# Editing a minibinder against a phasin domain-containing protein

Target, a phasin domain-containing protein from Alphaproteobacteria: MAKQNAKNTANDLNNLFDPQGYQDVFKTWASMNERMVSLSVEAGTRVTDIASETAKDALSNLRELTQVRDEPAEYGKAYTDFAQKQAELFTRAVQAYANETQKVGSETAELASKAGEEITDKVAANADSAAQKARSAANKAA

Starting binder: SNDSDSEVESKLQKYVHRLVLIINARMVEAANGNFGDPLKDLLKEFEDEIDEFSDAIDEYSDYEEVVEPFEDFKDALETFKKKVKDAIKENA

The predicted pose of the binder on its target:
Amino acid sequence: MAKQNAKNTANDLNNLFDPQGYQDVFKTWASMNERMVSLSVEAGTRVTDIASETAKDALSNLRELTQVRDEPAEYGKAYTDFAQKQAELFTRAVQAYANETQKVGSETAELASKAGEEITDKVAANADSAAQKARSAANKAA
Amino acid sequence: SNDSDSEVESKLQKYVHRLVLIINARMVEAANGNFGDPLKDLLKEFEDEIDEFSDAIDEYSDYEEVVEPFEDFKDALETFKKKVKDAIKENA
Repeated sequence: MAKQNAKNTANDLNNLFDPQGYQDVFKTWASMNERMVSLSVEAGTRVTDIASETAKDALSNLRELTQVRDEPAEYGKAYTDFAQKQAELFTRAVQAYANETQKVGSETAELASKAGEEITDKVAANADSAAQKARSAANKAA
Repeated sequence: SNDSDSEVESKLQKYVHRLVLIINARMVEAANGNFGDPLKDLLKEFEDEIDEFSDAIDEYSDYEEVVEPFEDFKDALETFKKKVKDAIKENA
């Protein structure tokens, strides 16, 4: 009984500085960084798509404007149609970028908040475990 | 004025070409997601060019058939300008 208690006391003291608990905090932080990079890559892909489609449509509207028409009156309508199409395209592009910025901001903030809460809980649990082990070791030695 | 209809049309077409270029530059900024201070500077250029275009149309108001399609284009530009201004306010 005393020999087993001394071994358990020695194991408790060695666990005061539990490297496994520290590694779990690091892995949570690393997982959060991995998720944030993934969100950034996905956002960058959507931004690239918005830019590409907007540029293609703007150039297509410009090409349509410059086509030769049979009647002079058709050119007036072509100018007006071009301005209207570019205005609609501009509005859609602004909304797409605003939605993307809001989406990325919300996803990033939520991820950081959840990861921060999880890390805080793990740090507190590690501190409580270390304190309990120190008290247990002290009681057994007394 | 001693200008022919063709000369008046040619003068007004110069404004149309500049405005098309300004719109295209704005679409490039929009495609790049630049809706901040650089776009406000482009909006001012757009407003000034529309005002100059409007003044040029008024100068040739006696050429009613020549200016009518340019007036229609100017009205569409005013609508575009309003949409740009609203988008900047929403996303500034």

All structures and binding outcomes here are predictions from modelled interfaces, not measurements.

## Gly33 to Asn, Phe35 to Gln, Leu39 to Asn

Q: The starting binder, our first parent, has no reliable pose to read contacts from. What do amides at its loop residues Gly33 and Phe35 and helix 2 residue Leu39 do?

A: They are expected to hurt, so the parent stays. Losing two hydrophobic side chains may cost packing.

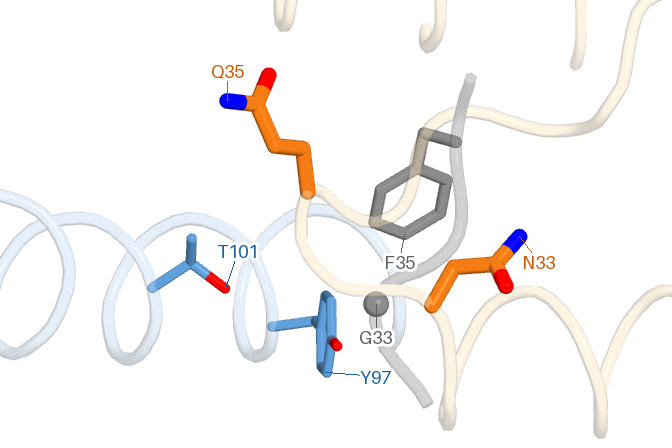
Phe35 to Gln and Gly33 to Asn near target Tyr97 and Thr101, with the parent overlaid on the variant's pose: old side chains gray, new orange, target blue. Throughout, dashed lines are the polar contacts of just the one model drawn; the text follows the consensus of the predictions, so the two can differ.

## Ala30 to Val, Lys44 to Glu, Asp72 to Asn

Q: What about enlarging Ala30 (helix 1), reversing the charge of Lys44 (helix 2) and neutralizing Asp72 (helix 3) in the binder?

A: Predicted binding is reduced, and the edits are dropped. No dependable pose explains why.

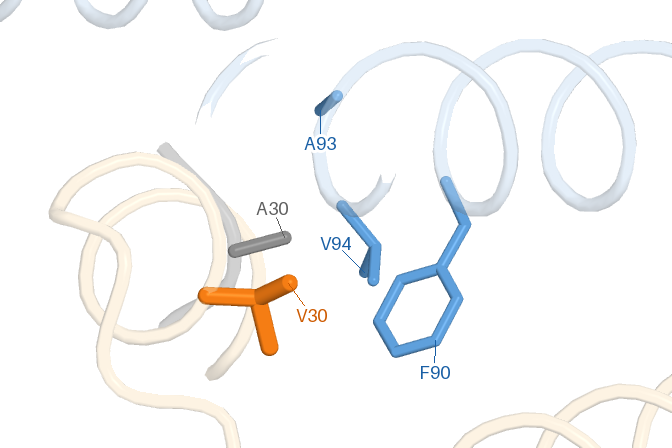
Ala30 to Val near target Phe90, Ala93 and Val94.

## Ala30 to Ile, Phe80 to Leu, Val84 to Ile

Q: Does it help to redistribute the binder's hydrophobic bulk among Ala30 and helix 3 residues Phe80 and Val84?

A: This variant is expected to be a weaker binder and is discarded. Its placement remains uncertain, as does the cause.

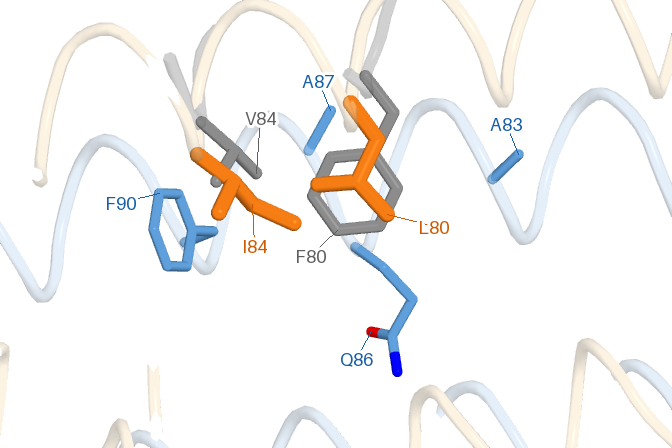
Phe80 to Leu and Val84 to Ile near target Gln86, Ala87 and Phe90.

## Leu77 to Val

Q: What follows from shortening binder Leu77 in helix 3?

A: The edit is computed to be unfavorable and is not kept. Contacts remain unknown, but valine's lower helix propensity may matter.

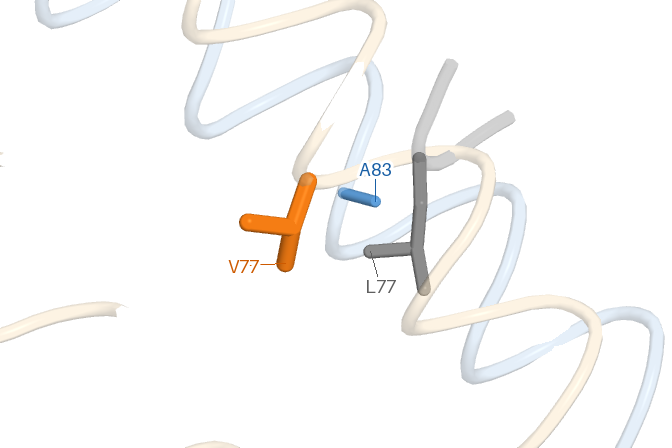
Leu77 to Val near target Ala83.

## His17 to Asn

Q: Binder His17, in helix 1, has no established contacts. How does a smaller amide compare with its ring?

A: Predicted binding is improved, and this becomes the parent. A credible pose appears, with Asn17 grazing target Tyr79. So light a contact suggests that removing an awkward histidine matters more than any new interaction.

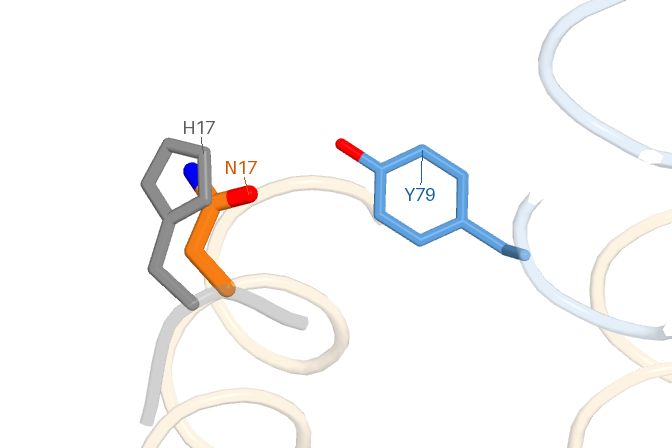
His17 to Asn near target Tyr79.

## Met27 to Leu, Phe80 to Met

Q: Binder Met27 (helix 1) rests against target Ala58, Gln86, Leu89 and Phe90, and binder Phe80 against target Gln86, Ala87 and Phe90. Can other hydrophobic shapes serve?

A: The pair is predicted to diminish binding and is dropped. The pose becomes uncertain, suggesting that this patch depends on shape as well as hydrophobicity.

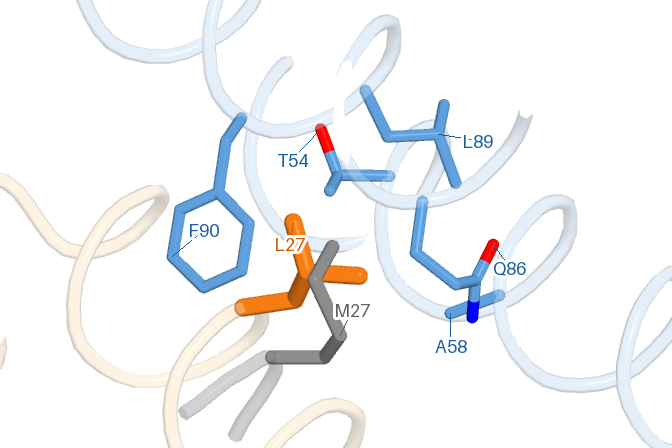
Met27 to Leu near target Ala58, Gln86, Leu89 and Phe90.

## Phe73 to Ile, Ala76 to Asn, Glu90 to Lys

Q: In binder helix 3, Phe73 meets target Tyr79 and Ala83, with a backbone hydrogen bond to target Thr80. Binder Ala76 skims target Thr80, Ala83 and Gln84, while binder Glu90 brushes target Val94. What does replacing all three do?

A: It is expected to hurt badly, so the parent stays. No reliable pose survives, possibly because isoleucine cannot reproduce the ring's packing.

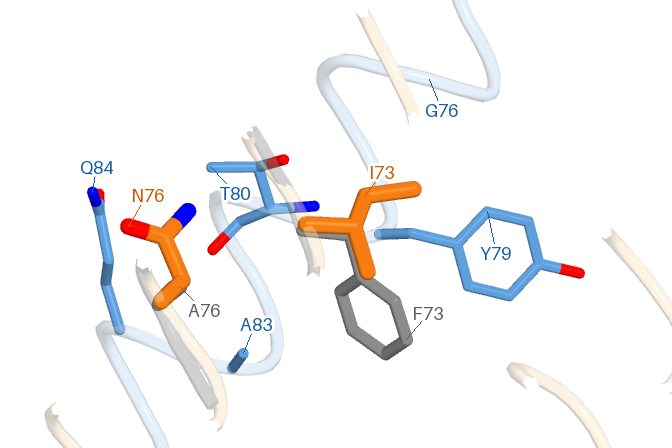
Phe73 to Ile and Ala76 to Asn, overlaid on the parent's pose, near target Tyr79, Thr80 and Ala83.

## Asn17 to Leu, Phe35 to Ile

Q: Binder Asn17 grazes target Tyr79, and binder Phe35 lies against target Phe90, Val94 and Tyr97. Do aliphatic replacements suit them?

A: Predicted binding is sharply reduced, and both are rejected. The pose is lost, perhaps through lost aromatic packing or renewed bulk at binder position 17.

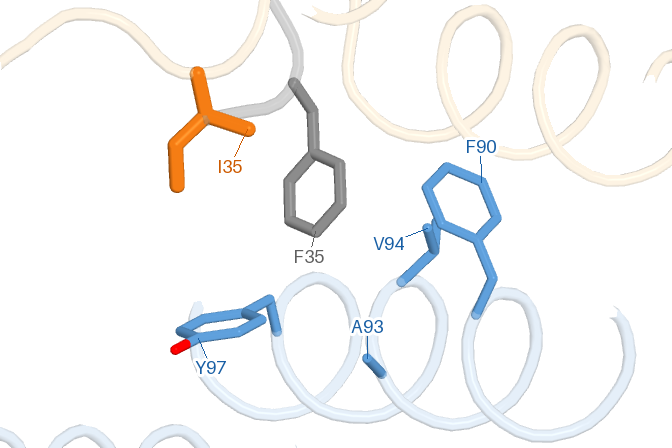
Phe35 to Ile, overlaid on the parent's pose, near target Phe90, Val94 and Tyr97.

## Met27 to Phe, Phe35 to Leu

Q: Binder Met27 and Phe35 both contact target Phe90. What if the first gains a ring and the second loses one?

A: The exchange is computed to be highly unfavorable and is dropped. Docking becomes unreliable; a rigid ring may not fit where flexible methionine does, though neither edit is isolated.

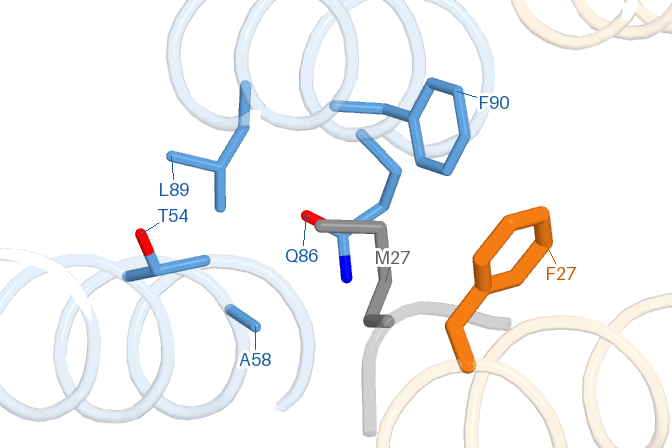
Met27 to Phe, overlaid on the parent's pose, near target Ala58, Leu89 and Phe90.

## Ala30 to Val, Asn34 to Leu

Q: Binder Ala30 sits against target Phe90, while binder loop residue Asn34 has no lasting target contact. What does making both more hydrophobic do?

A: It is predicted to boost binding, and both edits carry forward. Val30 keeps the contact, Leu34 gains none, and binder Phe35 leaves target Phe90. Valine may fill the space better, but it also appeared in a losing variant before Asn17 was present, so any benefit may depend on context.

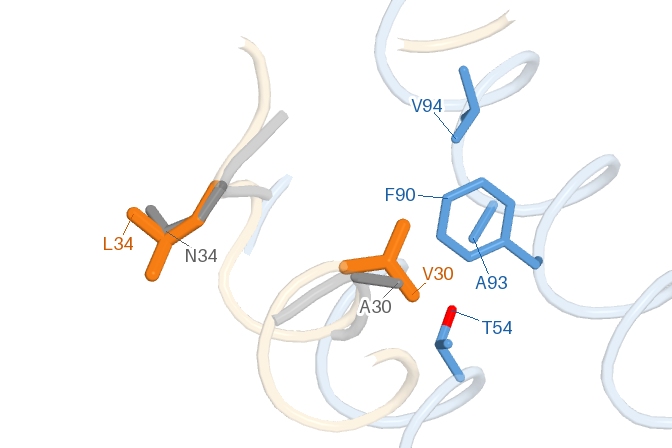
Ala30 to Val and Asn34 to Leu, with target Thr54, Phe90, Ala93 and Val94.

## Gln13 to Trp

Q: Binder Gln13 (helix 1) both hydrogen-bonds to and leans on target Tyr79. How does a large aromatic compare?

A: The variant is expected to be a much weaker binder and is discarded. This edit alone unsettles the pose, suggesting that the tyrosine favors a slim polar partner here.

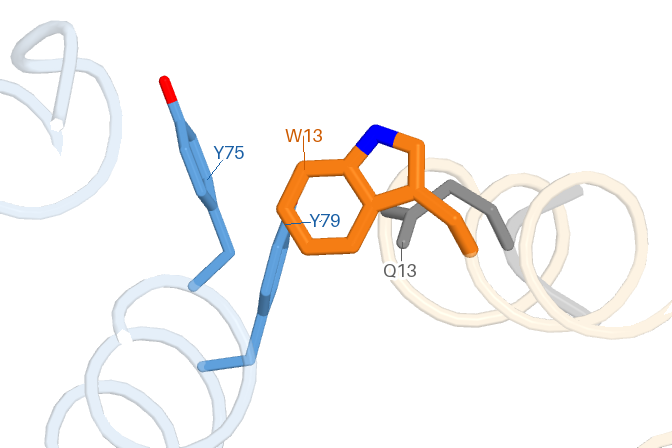
Gln13 to Trp, overlaid on the parent's pose, near target Tyr75 and Tyr79.

## Val16 to Lys, Asn32 to Ala, Leu77 to Val

Q: In binder helix 1, Val16 presses on target Tyr79 and binder Asn32 skims target Tyr97. Binder Leu77 brushes target Ala83. What comes of charging the first and trimming the others?

A: Predicted binding is greatly reduced, so the parent stands. No clear pose remains. Burying lysine may be costly, and Leu77 to Val was already unfavorable alone.

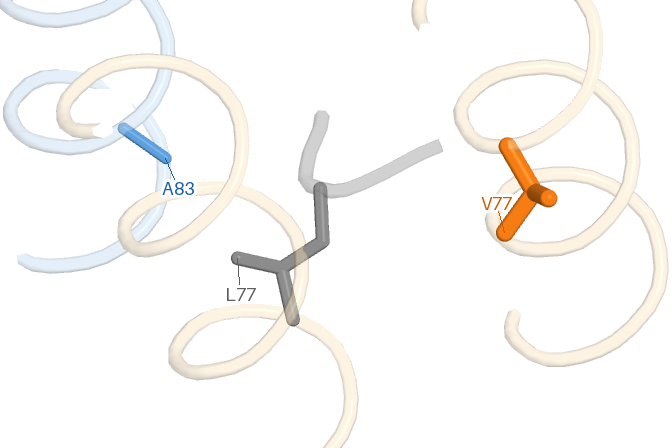
Leu77 to Val, overlaid on the parent's pose, near target Ala83.

## Ile23 to Lys, Ala31 to Leu, Phe80 to Asp

Q: Binder Ile23 (helix 1) contacts target Phe82 and Gln86. Binder Ala31 nestles against target Thr54 and Ala55, with a backbone hydrogen bond to target Tyr97. Binder Phe80 covers target Gln86, Ala87 and Phe90. How do two charges and a larger residue 31 fare?

A: They are expected to hurt severely and are dropped. The pose dissolves, plausibly because charges enter hydrophobic patches or leucine crowds a tight spot.

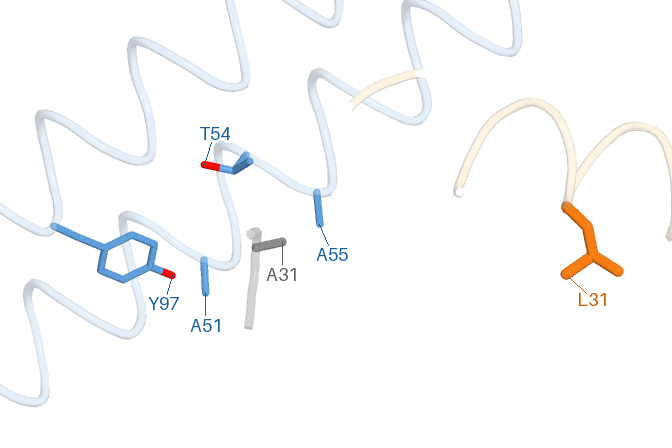
Ala31 to Leu, overlaid on the parent's pose, near target Thr54, Ala55 and Tyr97.

## Leu42 to Phe, Glu78 to Lys

Q: Binder Leu42 (helix 2) and Glu78 (helix 3) make no consistent target contact. Do a ring and a charge reversal matter there?

A: The pair is computed to be strongly unfavorable and is rejected. The pose becomes uncertain, for reasons the contacts do not reveal.

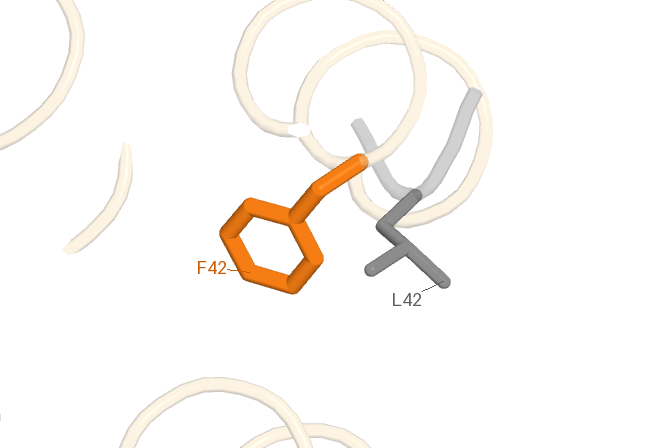
Leu42 to Phe, with no target residue near enough to draw.

## Glu9 to Leu, Asn24 to Leu, Ala76 to Asn

Q: In binder helix 1, Glu9 has no regular target partner and Asn24 meets target Leu62. Binder Ala76 skims target Thr80, Ala83 and Gln84. What does switching their polarity do?

A: It is predicted to diminish binding greatly, and the parent stays. Placement turns unreliable. Both variants containing Asn76 fare badly, hinting at crowding without proving it.

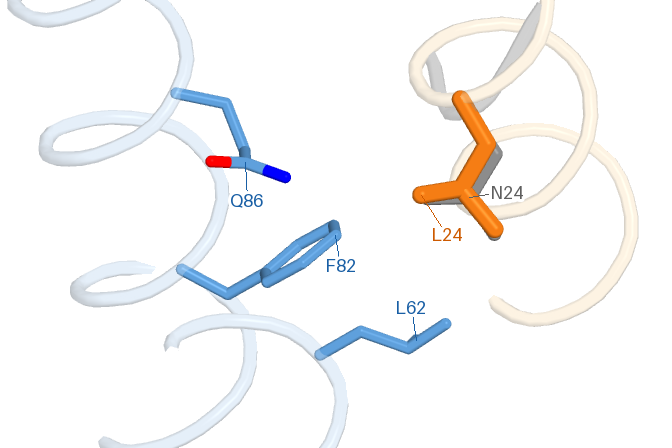
Asn24 to Leu, overlaid on the parent's pose, near target Leu62, Phe82 and Gln86.

## Val30 to Leu, Asp72 to Ser, Lys83 to Ser

Q: Binder Val30 contacts target Phe90. In helix 3, binder Asp72 grazes target Thr80 and binder Lys83 lies on target Ala87. How do a leucine and two serines compare?

A: A far weaker binder is expected, so none is kept. With no trustworthy pose, crowding by leucine and loss of lysine's packing are both possible causes.

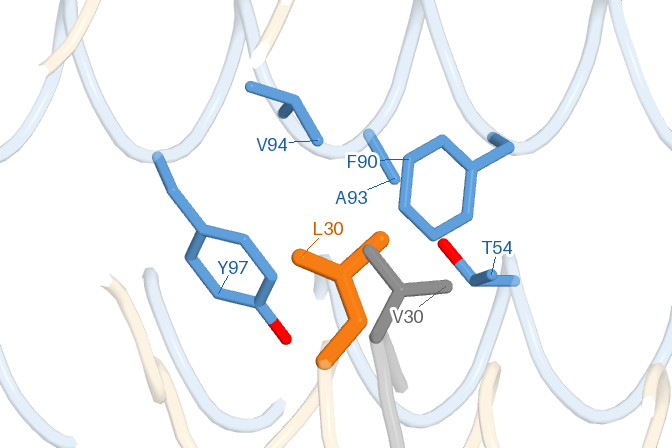
Val30 to Leu near target Thr54, Phe90, Val94 and Tyr97.

## Asn24 to Ser, Asn32 to Ala, Glu90 to Met

Q: Binder Asn24 meets target Leu62, binder Asn32 skims target Tyr97, and binder Glu90 now lacks a stable contact. What if both amides shrink and the acid turns hydrophobic?

A: Predicted binding is greatly improved, giving a new parent. Met90 settles on target Val94, Ser24 lightly touches target Leu62 and Phe82, and Ala32 still skims target Tyr97. Binder Lys83 also reaches target Phe90. Added hydrophobic packing or relieved crowding could explain the gain.

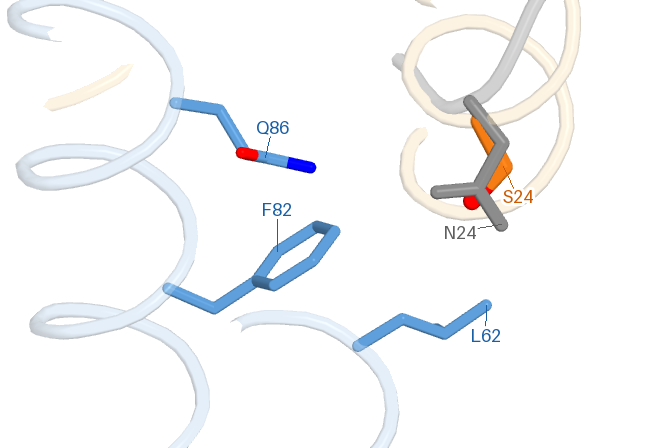
Asn24 to Ser near target Leu62, Phe82 and Gln86.

## Val30 to Ala, Phe73 to Asn, Phe80 to Ala

Q: Binder Val30 and Phe80 share target Phe90, while binder Phe73 engages target Tyr79, Thr80 and Ala83. What do smaller side chains do here?

A: They are expected to hurt substantially and are discarded. The pose is no longer dependable, probably because so much nonpolar surface is removed.

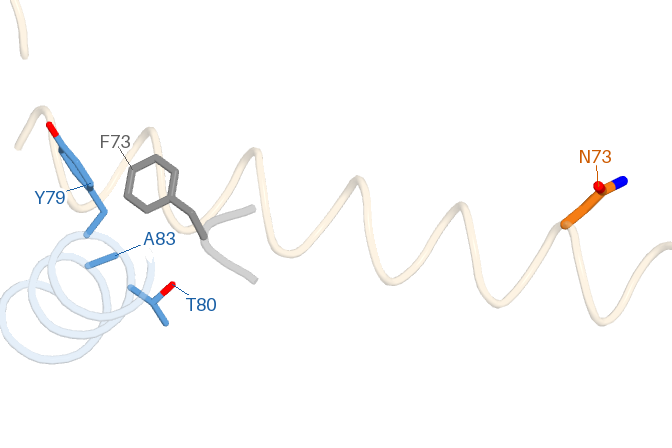
Phe73 to Asn, overlaid on the parent's pose, near target Tyr79, Thr80 and Ala83.

## Leu42 to Phe, Asp72 to Asn, Asn91 to Leu

Q: Binder Leu42 has no lasting target contact, binder Asp72 grazes target Thr80, and binder Asn91 (helix 3) brushes target Val94. What follows from editing all three?

A: The combination is expected to help and is kept. Leu91 now packs against target Val94, while binder Met90 loses that contact. Phe42 and Asn72 gain no contacts, so leucine's hydrophobic fit is a plausible but unisolated cause.

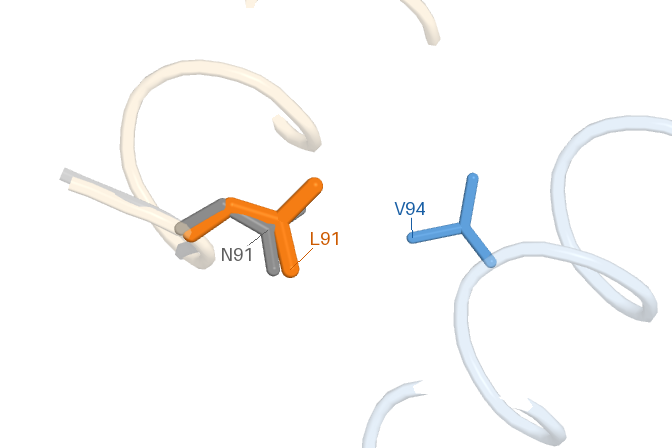
Asn91 to Leu near target Val94.

## What this target wants

The best design combines His17 to Asn, Asn24 to Ser, Ala30 to Val, Asn32 to Ala, Asn34 to Leu, Leu42 to Phe, Asp72 to Asn, Glu90 to Met and Asn91 to Leu. It has a confidently modelled interface and is expected to be a much stronger binder than the start.

Final binder: SNDSDSEVESKLQKYVNRLVLIISARMVEVAAGLFGDPLKDFLKEFEDEIDEFSDAIDEYSDYEEVVEPFENFKDALETFKKKVKDAIKMLA

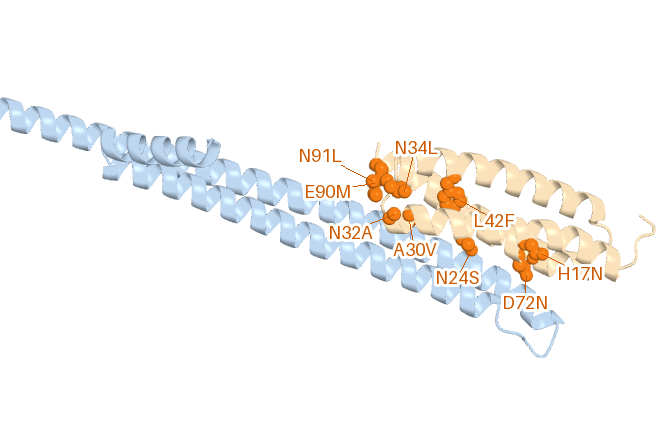
The final complex, with the target pale blue, the binder pale orange and side chains that differ from the start as orange spheres.

The predictions favor a largely hydrophobic face built mainly from binder helices 1 and 3. Target Phe90 is surrounded by binder Met27, Val30, Leu39, Phe80, Lys83, Val84 and Ala87. Binder Phe35 and Leu91 cover target Val94, binder Val20 and Ile23 cover target Phe82, and binder Val16, Val20 and Phe73 meet target Tyr79.

On the binder, the clearest preferences come from single edits near that tyrosine: glutamine over tryptophan at 13, and asparagine over histidine at 17. Combined edits more tentatively favor aromatic rings at 35, 73 and 80, flexible methionine at 27, valine at 30, small residues at 24, 31 and 76, and hydrophobic ones at 90 and 91. The predictions argue against placing charges at binder positions 16, 23 or 80, adding bulk in tight spots, and treating hydrophobic side chains as interchangeable.